# Side-chain replacements in a minibinder for the ubiquitin-like domain of rice phosphatidylinositol 4-kinase gamma 4

The target is the ubiquitin-like domain of phosphatidylinositol 4-kinase gamma 4 from Oryza sativa subsp. japonica.

Target sequence: RAISIETANGKKFQFQVESCCNVGYLKDKLSAESGQQLGSLKDQRLVFDGEELEDNQLIADISKKGAAVIHLFIRRPAK

Starting binder, 72 residues: SMSLLEQLLIRAESLLDHFDTATLRRNIREGIRRIIRKAAGMSKRARERKLEKQIGIIVEHLEANAPPGALQ

Predicted structure:
């Protein structure tokens, strides 16, 4: 299943994943693909349809509408 | 007087206008509409509390990732 992730500043990532994979797997692939440029995994927040995704959610439960675009937000604690 | 929920909704729209990606703006707006629709069967007080929490999380994400001009 094809999953698209877009950052808030317009960067795009596309992955082919099995529908039995979870959101945590997506975060791992995203970190590997970006070369760790997106910060730590704990700061990645994936949002679909305005709701933040939990790491244990299944991909099959997210993309019921066909090709899904998930938005990546980076949590930025106070510097 | 304007409720916290109304303030959050106005803030979210103002922040979204500063993002250049049309897909992000469209999807977040549709997400907010869906969140409101899902809460429609609740009491007015419970609906407002749930929406304030969920919309507040969206605003937090938008503020943390907004371009510099959106914050001041």
């Amino acid at each position: 299943r094809a999953i698209s992730i877009e950052t808030a500043n317009g960067k795009k990532f596309q992955f082919q994943v099995e529908s039995c994979c979870n959101v945590g797997y997506l975060k791992d692939k995203l970190s590997a693909e970006s070369g760790q440029q997106l910060g730590s995994l704990k700061d990645q927040r994936l949002v679909f349809d305005g709701e933040e995704l939990e790491d244990n959610q299944l991909i099959a439960d997210i993309s019921k509408k066909g090709a899904a675009v998930i938005h990546l937000f980076i949590r930025r604690p106070a510097k | 007087s304007m409720s916290l929920l109304e303030q959050l909704l106005i803030r979210a729209e103002s922040l979204l206008d500063h993002f250049d990606t049309a897909t992000l703006r469209r999807n977040i707006r549709e997400g907010i509409r869906r969140i409101i629709r899902k809460a429609a069967g609740m009491s007015k007080r419970a609906r407002e509390r749930k929406l304030e929490k969920q919309i507040g999380i969206i605003v937090e994400h938008l503020e943390a990732n907004a371009p510099p001009g959106a914050l001041q």

All structures and effects on binding described here are computed predictions, not measurements.

## A64I

Replacing Ala64 in the binder's third helix with isoleucine gives a far poorer predicted binder than the start. The alanine only grazes target Ile74 and Arg76, and with isoleucine the complex cannot be modelled reliably. A branched, nonpolar side chain may fit badly beside this stretch of the target. The starting sequence remains the working design.

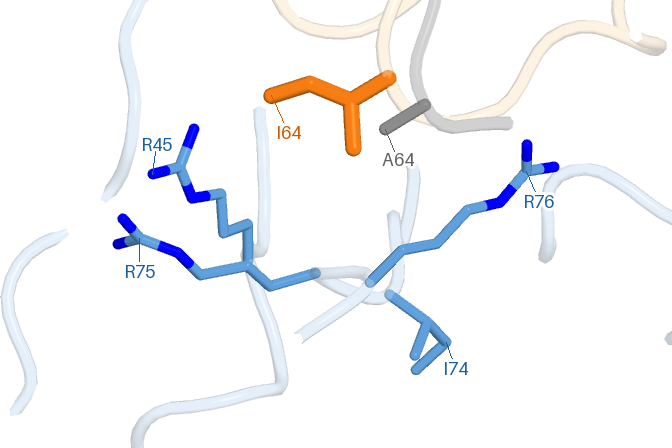
A64I beside target Arg45, Ile74, Arg75 and Arg76, with the old side chain in gray, the new one in orange and target residues in blue. These views use one predicted model apiece and draw its polar contacts as dashes; the text counts only contacts that most of the models share.

## D20P

With proline in place of Asp20, in the binder loop before the second helix, predicted affinity increases. The aspartate has no consistent partner, whereas Pro20 rests against target Asn9. Next door, binder Thr21 now meets target Glu6 and hydrogen bonds to it. Proline restricts the backbone, so it may hold the loop in a shape that suits the target; removing a negative charge near Glu6 could also help. D20P enters the working design.

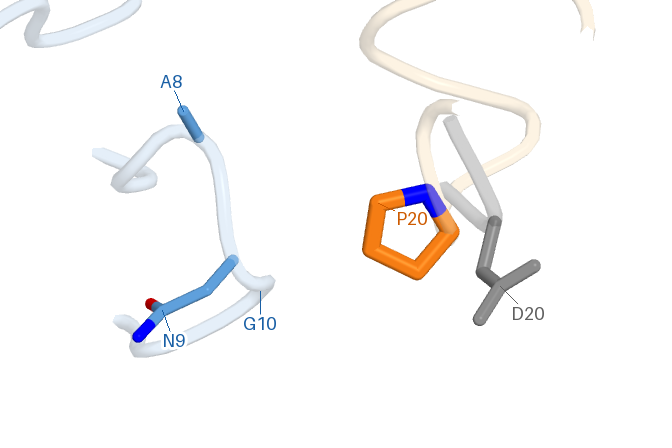
D20P with target Ala8, Asn9 and Gly10.

## N65Y

The design with tyrosine at position 65, in the third helix, ranks far worse. Binder Asn65 lies against target Ala8, Phe73 and Ile74 and hydrogen bonds to the backbone of Ile74. The tyrosine version has no dependable binding mode, probably because the ring is too large for this spot and cannot reproduce the short amide's bond. Asn65 stays.

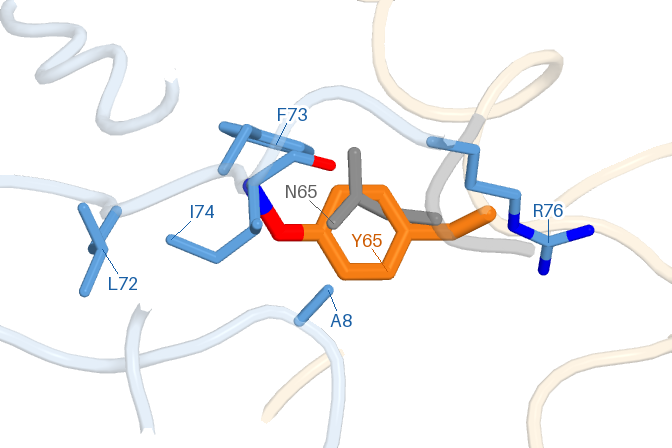
N65Y among target Ala8, Leu72, Phe73, Ile74 and Arg76.

## L24I

Exchanging Leu24 in the second helix for isoleucine leaves predicted affinity about the same. Either side chain sits against the rings of target His71 and Phe73, and binder Asn27 picks up some packing with His71 to no evident benefit. The site appears to accept either branching pattern in an aliphatic residue of this size. The working design keeps leucine.

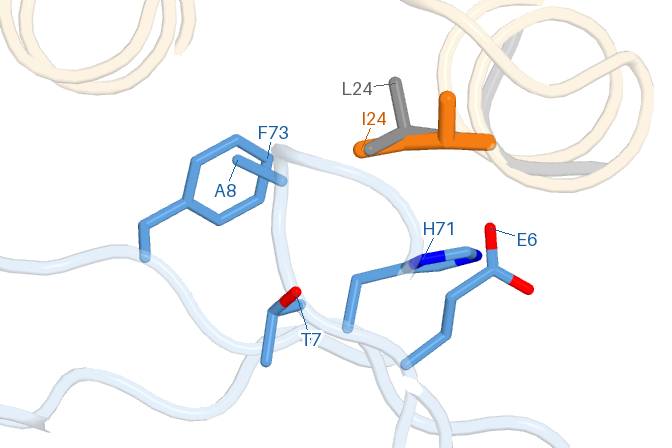
L24I facing target Glu6, Thr7, Ala8, His71 and Phe73.

## L24S

Serine at the same binder position makes predicted affinity decrease sharply. Leucine covers target His71 and Phe73, while the serine design cannot be placed on the target with confidence. A small hydroxyl-bearing side chain offers those rings little nonpolar surface. Taken with the isoleucine result, this suggests that hydrophobic bulk here anchors the interface. The replacement is dropped.

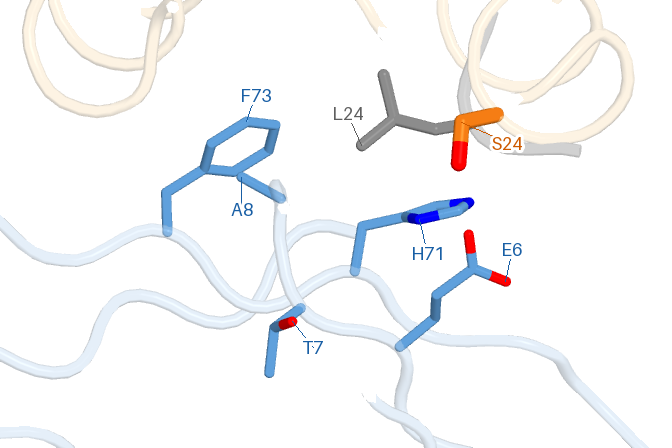
L24S laid onto the earlier design's pose, with target Glu6, Thr7, Ala8, His71 and Phe73.

## N27E

Changing Asn27 in the second helix to glutamate yields a far poorer predicted binder. Asparagine hydrogen bonds to target His71, and no convincing complex emerges with glutamate. The new side chain is longer, negatively charged and normally unable to donate a hydrogen bond, any of which could spoil the pairing with histidine. Asn27 is retained.

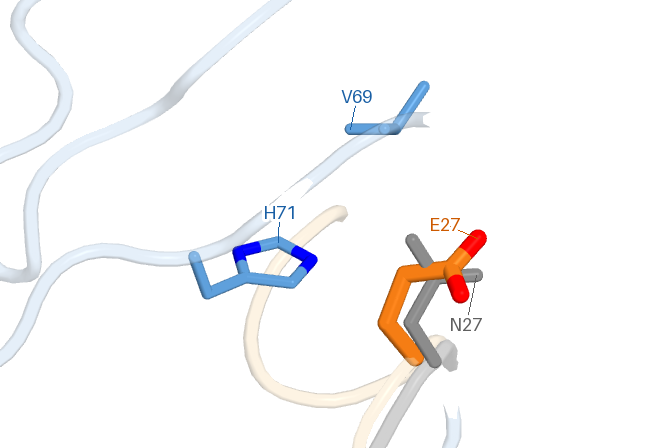
N27E next to target Val69 and His71.

## T23Y

Tyrosine in place of Thr23, early in the second helix, ranks far worse than the working design. Threonine only brushes target Glu6, Val69 and His71, yet the replacement leaves the binder's placement uncertain. Losing such light contacts hardly explains the result. The aromatic ring may crowd the target, or the start of the helix may be disturbed. Threonine stays.

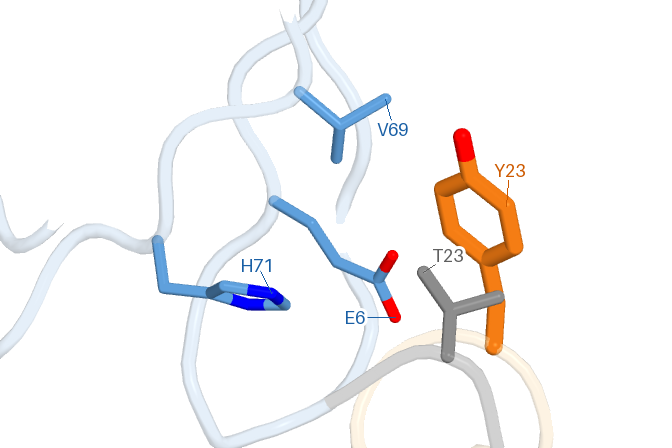
T23Y near target Glu6, Val69 and His71.

## I35Q

Replacing Ile35 in the second helix with glutamine produces a better predicted binder. Isoleucine lies against target Gly50 and Glu51. Glutamine keeps that packing and adds hydrogen bonds to Glu51 and the backbone of target Asp49, so an amide seems a better match for this acidic loop than a hydrocarbon.

The surrounding contacts shift too. Binder Ile57 reaches target Glu52, binder Ile58 moves from target Gly50 to Val47, and binder Lys38 loses its salt bridge to target Glu51. I35Q joins D20P in the working design.

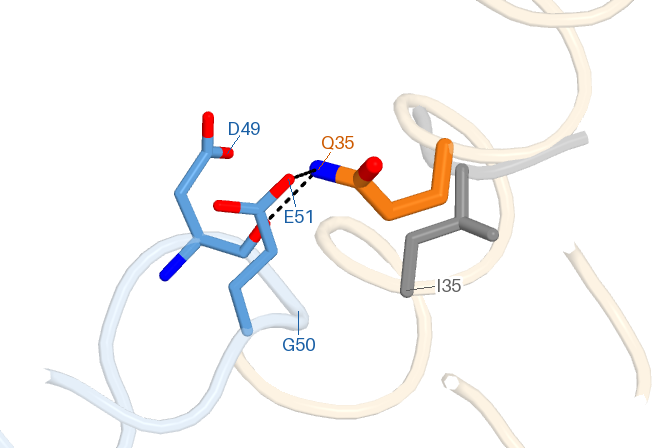
I35Q alongside target Asp49, Gly50 and Glu51.

## N27K

Predicted affinity decreases when binder Asn27 becomes lysine. The lysine still touches target His71, but the hydrogen bond is gone. Binder Pro20 also loses target Asn9, and binder Thr21 loses both its packing and its bond with target Glu6. Renewed contact between binder Ile58 and target Gly50 does not make up the difference. Since longer side chains of either charge do worse here, the short neutral amide is probably what suits the site, and it is kept.

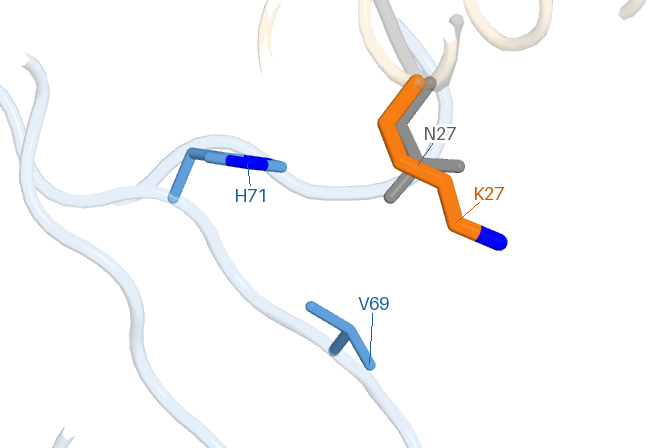
N27K with target Val69 and His71.

## R34K

Swapping Arg34 in the second helix for lysine makes little difference to the ranking. Both residues lie against target Asp49 and form a salt bridge with it. A positive charge on a long, flexible side chain appears sufficient, with no particular need for arginine's guanidinium group. The working design continues with Arg34.

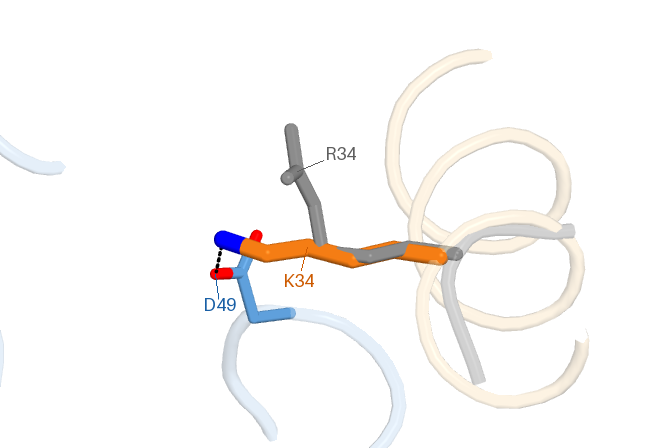
R34K opposite target Asp49.

## Q54M

The design carrying methionine instead of Gln54, in the third helix, ranks about level with the working design. Glutamine hydrogen bonds to target Glu51, whereas methionine settles against Gly50 and Glu51 of the same loop. The added packing may roughly offset the lost bond, as the side chains have similar reach. Gln54 remains.

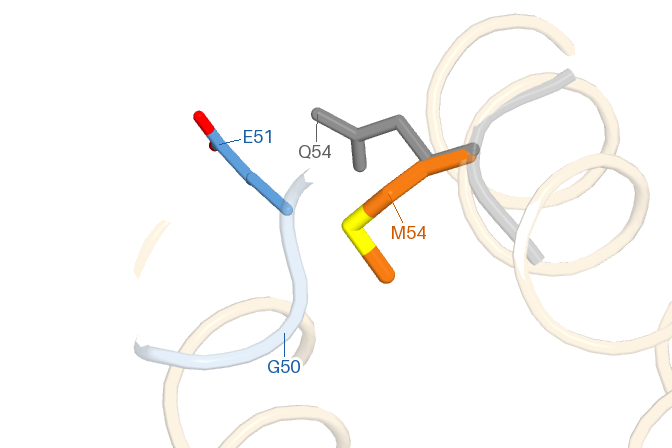
Q54M beside target Gly50 and Glu51.

## A64D

Aspartate in place of binder Ala64 ranks better. In the working design the alanine by now rests against target Arg76. Aspartate preserves this contact and adds hydrogen bonds with Arg76 that involve the backbone of each residue. A negative charge may also be welcome near arginine, although no salt bridge is modelled. The contrast with isoleucine, tried in the starting sequence, suggests that a short polar group fits here where hydrophobic bulk does not. A64D is carried forward with D20P and I35Q.

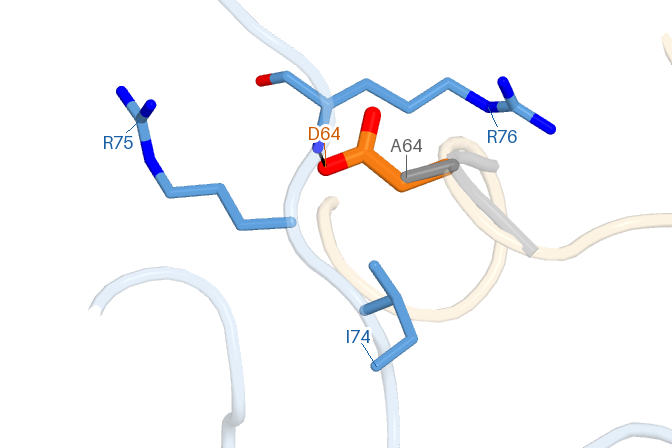
A64D with target Ile74, Arg75 and Arg76.

## T21Y

Predicted affinity is essentially unchanged when Thr21 in the binder loop becomes tyrosine. Threonine touches and hydrogen bonds to target Glu6. Tyrosine instead lies along target Ala8, Asn9 and Gly10 and bonds to the backbone of Asn9. Meanwhile, binder Phe19 and Pro20 lose their respective contacts with target Ala8 and Asn9, so the ring seems to take over its neighbours' role without adding to it. Thr21 is kept.

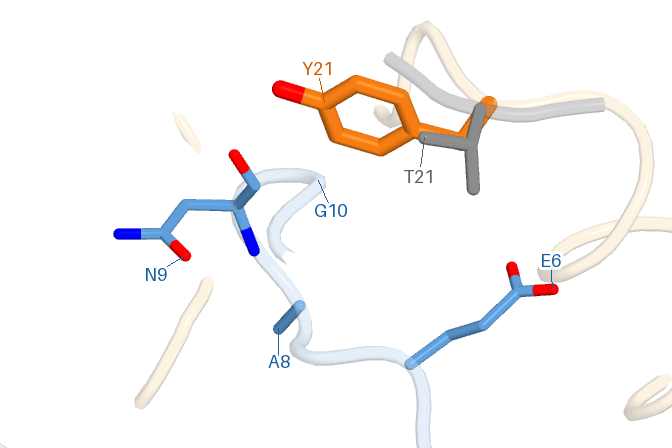
T21Y near target Glu6, Ala8, Asn9 and Gly10.

## L62Y

Putting tyrosine at position 62 of the third helix gives a far poorer predicted binder. Binder Leu62 presses on target Phe73, and the tyrosine design finds no reliable docking arrangement. Binder Leu24, Ile28, His61 and Asn65 also gather around that phenylalanine, which probably leaves little room for a larger ring with a polar tip. Leucine stays.

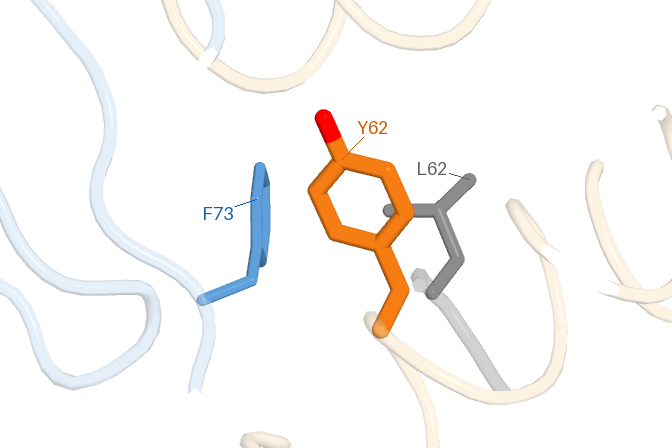
L62Y facing target Phe73.

## N65I

With isoleucine replacing binder Asn65, predicted affinity decreases steeply. The complex can no longer be predicted with confidence. Isoleucine is much nearer to asparagine in size than tyrosine is and might in principle pack against target Ala8 and Phe73, but its side chain cannot bond to the backbone of target Ile74. Both replacements thus point to that hydrogen bond, though shape may also matter. Asn65 is retained.

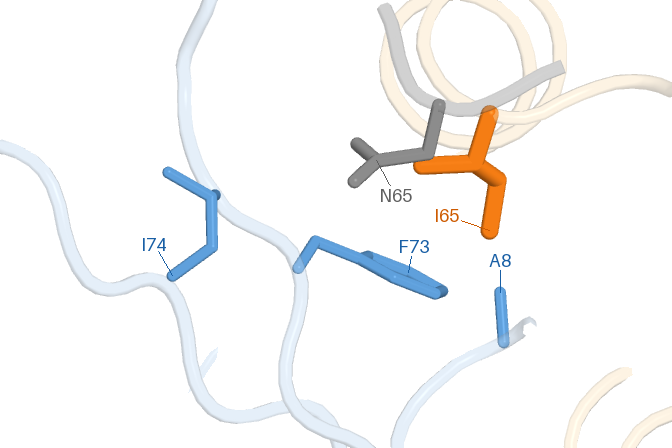
N65I among target Ala8, Phe73 and Ile74.

## L24Y

The design with tyrosine instead of binder Leu24 ranks far worse. Leucine at this stage nestles among target Ala8, His71 and Phe73, while tyrosine gives no trustworthy model of the complex. With serine also disfavored and isoleucine tolerated, the likely requirement is a medium-sized nonpolar side chain that fills the space without crowding it. The working design is unchanged.

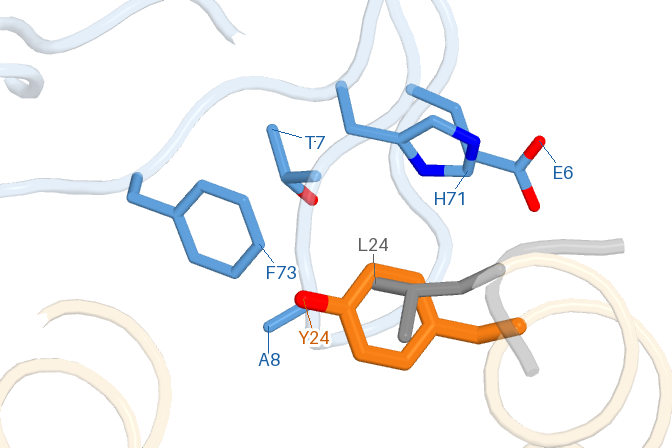
L24Y with target Glu6, Thr7, Ala8, His71 and Phe73.

## T23Q

Glutamine at binder position 23 makes neither a better nor a poorer predicted binder. Thr23 now leans on target Glu6; glutamine hydrogen bonds to that glutamate and reaches target Val69. A flexible polar side chain can apparently adapt where tyrosine's rigid ring cannot, but the new hydrogen bond brings no clear advantage. The replacement is not carried forward.

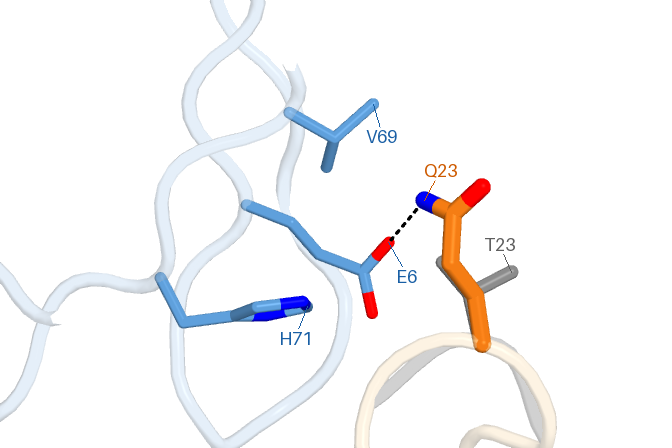
T23Q beside target Glu6, Val69 and His71.

## G31K

Replacing Gly31 in the second helix with lysine causes a large decrease in predicted affinity. Glycine makes only glancing contact with target Asp49 and Gly50, and with lysine the binder has no well-defined position. Although a positive charge might seem suited to Asp49, the helix probably passes too close to the target here to admit a long side chain. Gly31 stays.

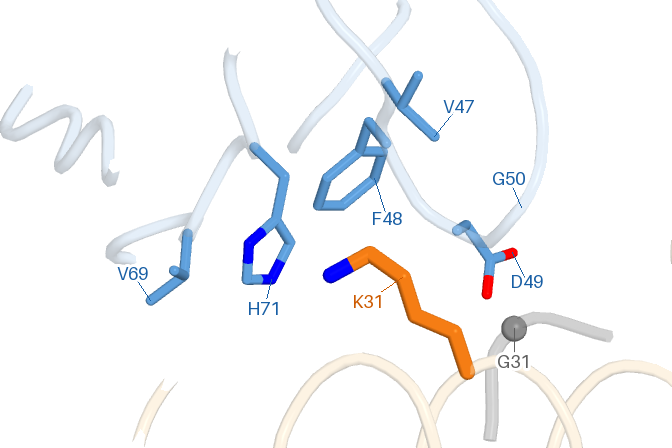
G31K amid target Val47, Phe48, Asp49, Gly50, Val69 and His71.

## D20P+I35Q+A64D

The best design overall carries D20P+I35Q+A64D. It ranks far better than the start, and its interface is predicted with confidence.

Final sequence: SMSLLEQLLIRAESLLDHFPTATLRRNIREGIRRQIRKAAGMSKRARERKLEKQIGIIVEHLEDNAPPGALQ

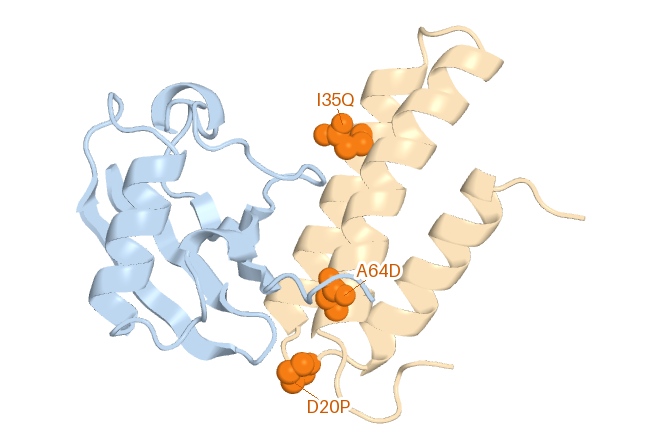
The whole final complex, with the target in pale blue, the binder in pale orange and the side chains of D20P+I35Q+A64D as orange spheres.

## What this target wants from a binder

The predictions favor a closely fitted core around target Phe73 and His71. Binder Leu24, Ile28 and Leu62 supply aliphatic packing, with isoleucine serving about as well at 24. Binder His61 lies against target Arg45 and Phe73 and bonds to Glu52. Short amides are preferred at binder positions 27 and 65, where they bond to target His71 and the Ile74 backbone, respectively.

Around this core, the predictions favor residues matched to the target's loops: proline at binder position 20 beside Asn9, glutamine at 35 against Asp49 to Glu51, and aspartate at 64 beside Arg76. There is more freedom elsewhere in the binder, with arginine or lysine at 34, glutamine or methionine at 54, threonine or tyrosine at 21, and threonine or glutamine at 23.

The replacements to avoid, on these predictions, are tyrosine at 23, 24, 62 or 65, serine at 24, glutamate or lysine at 27, isoleucine at 64 or 65, and lysine at 31. Light contact, as first seen at binder positions 23, 31 and 64, does not imply room for a bulky side chain.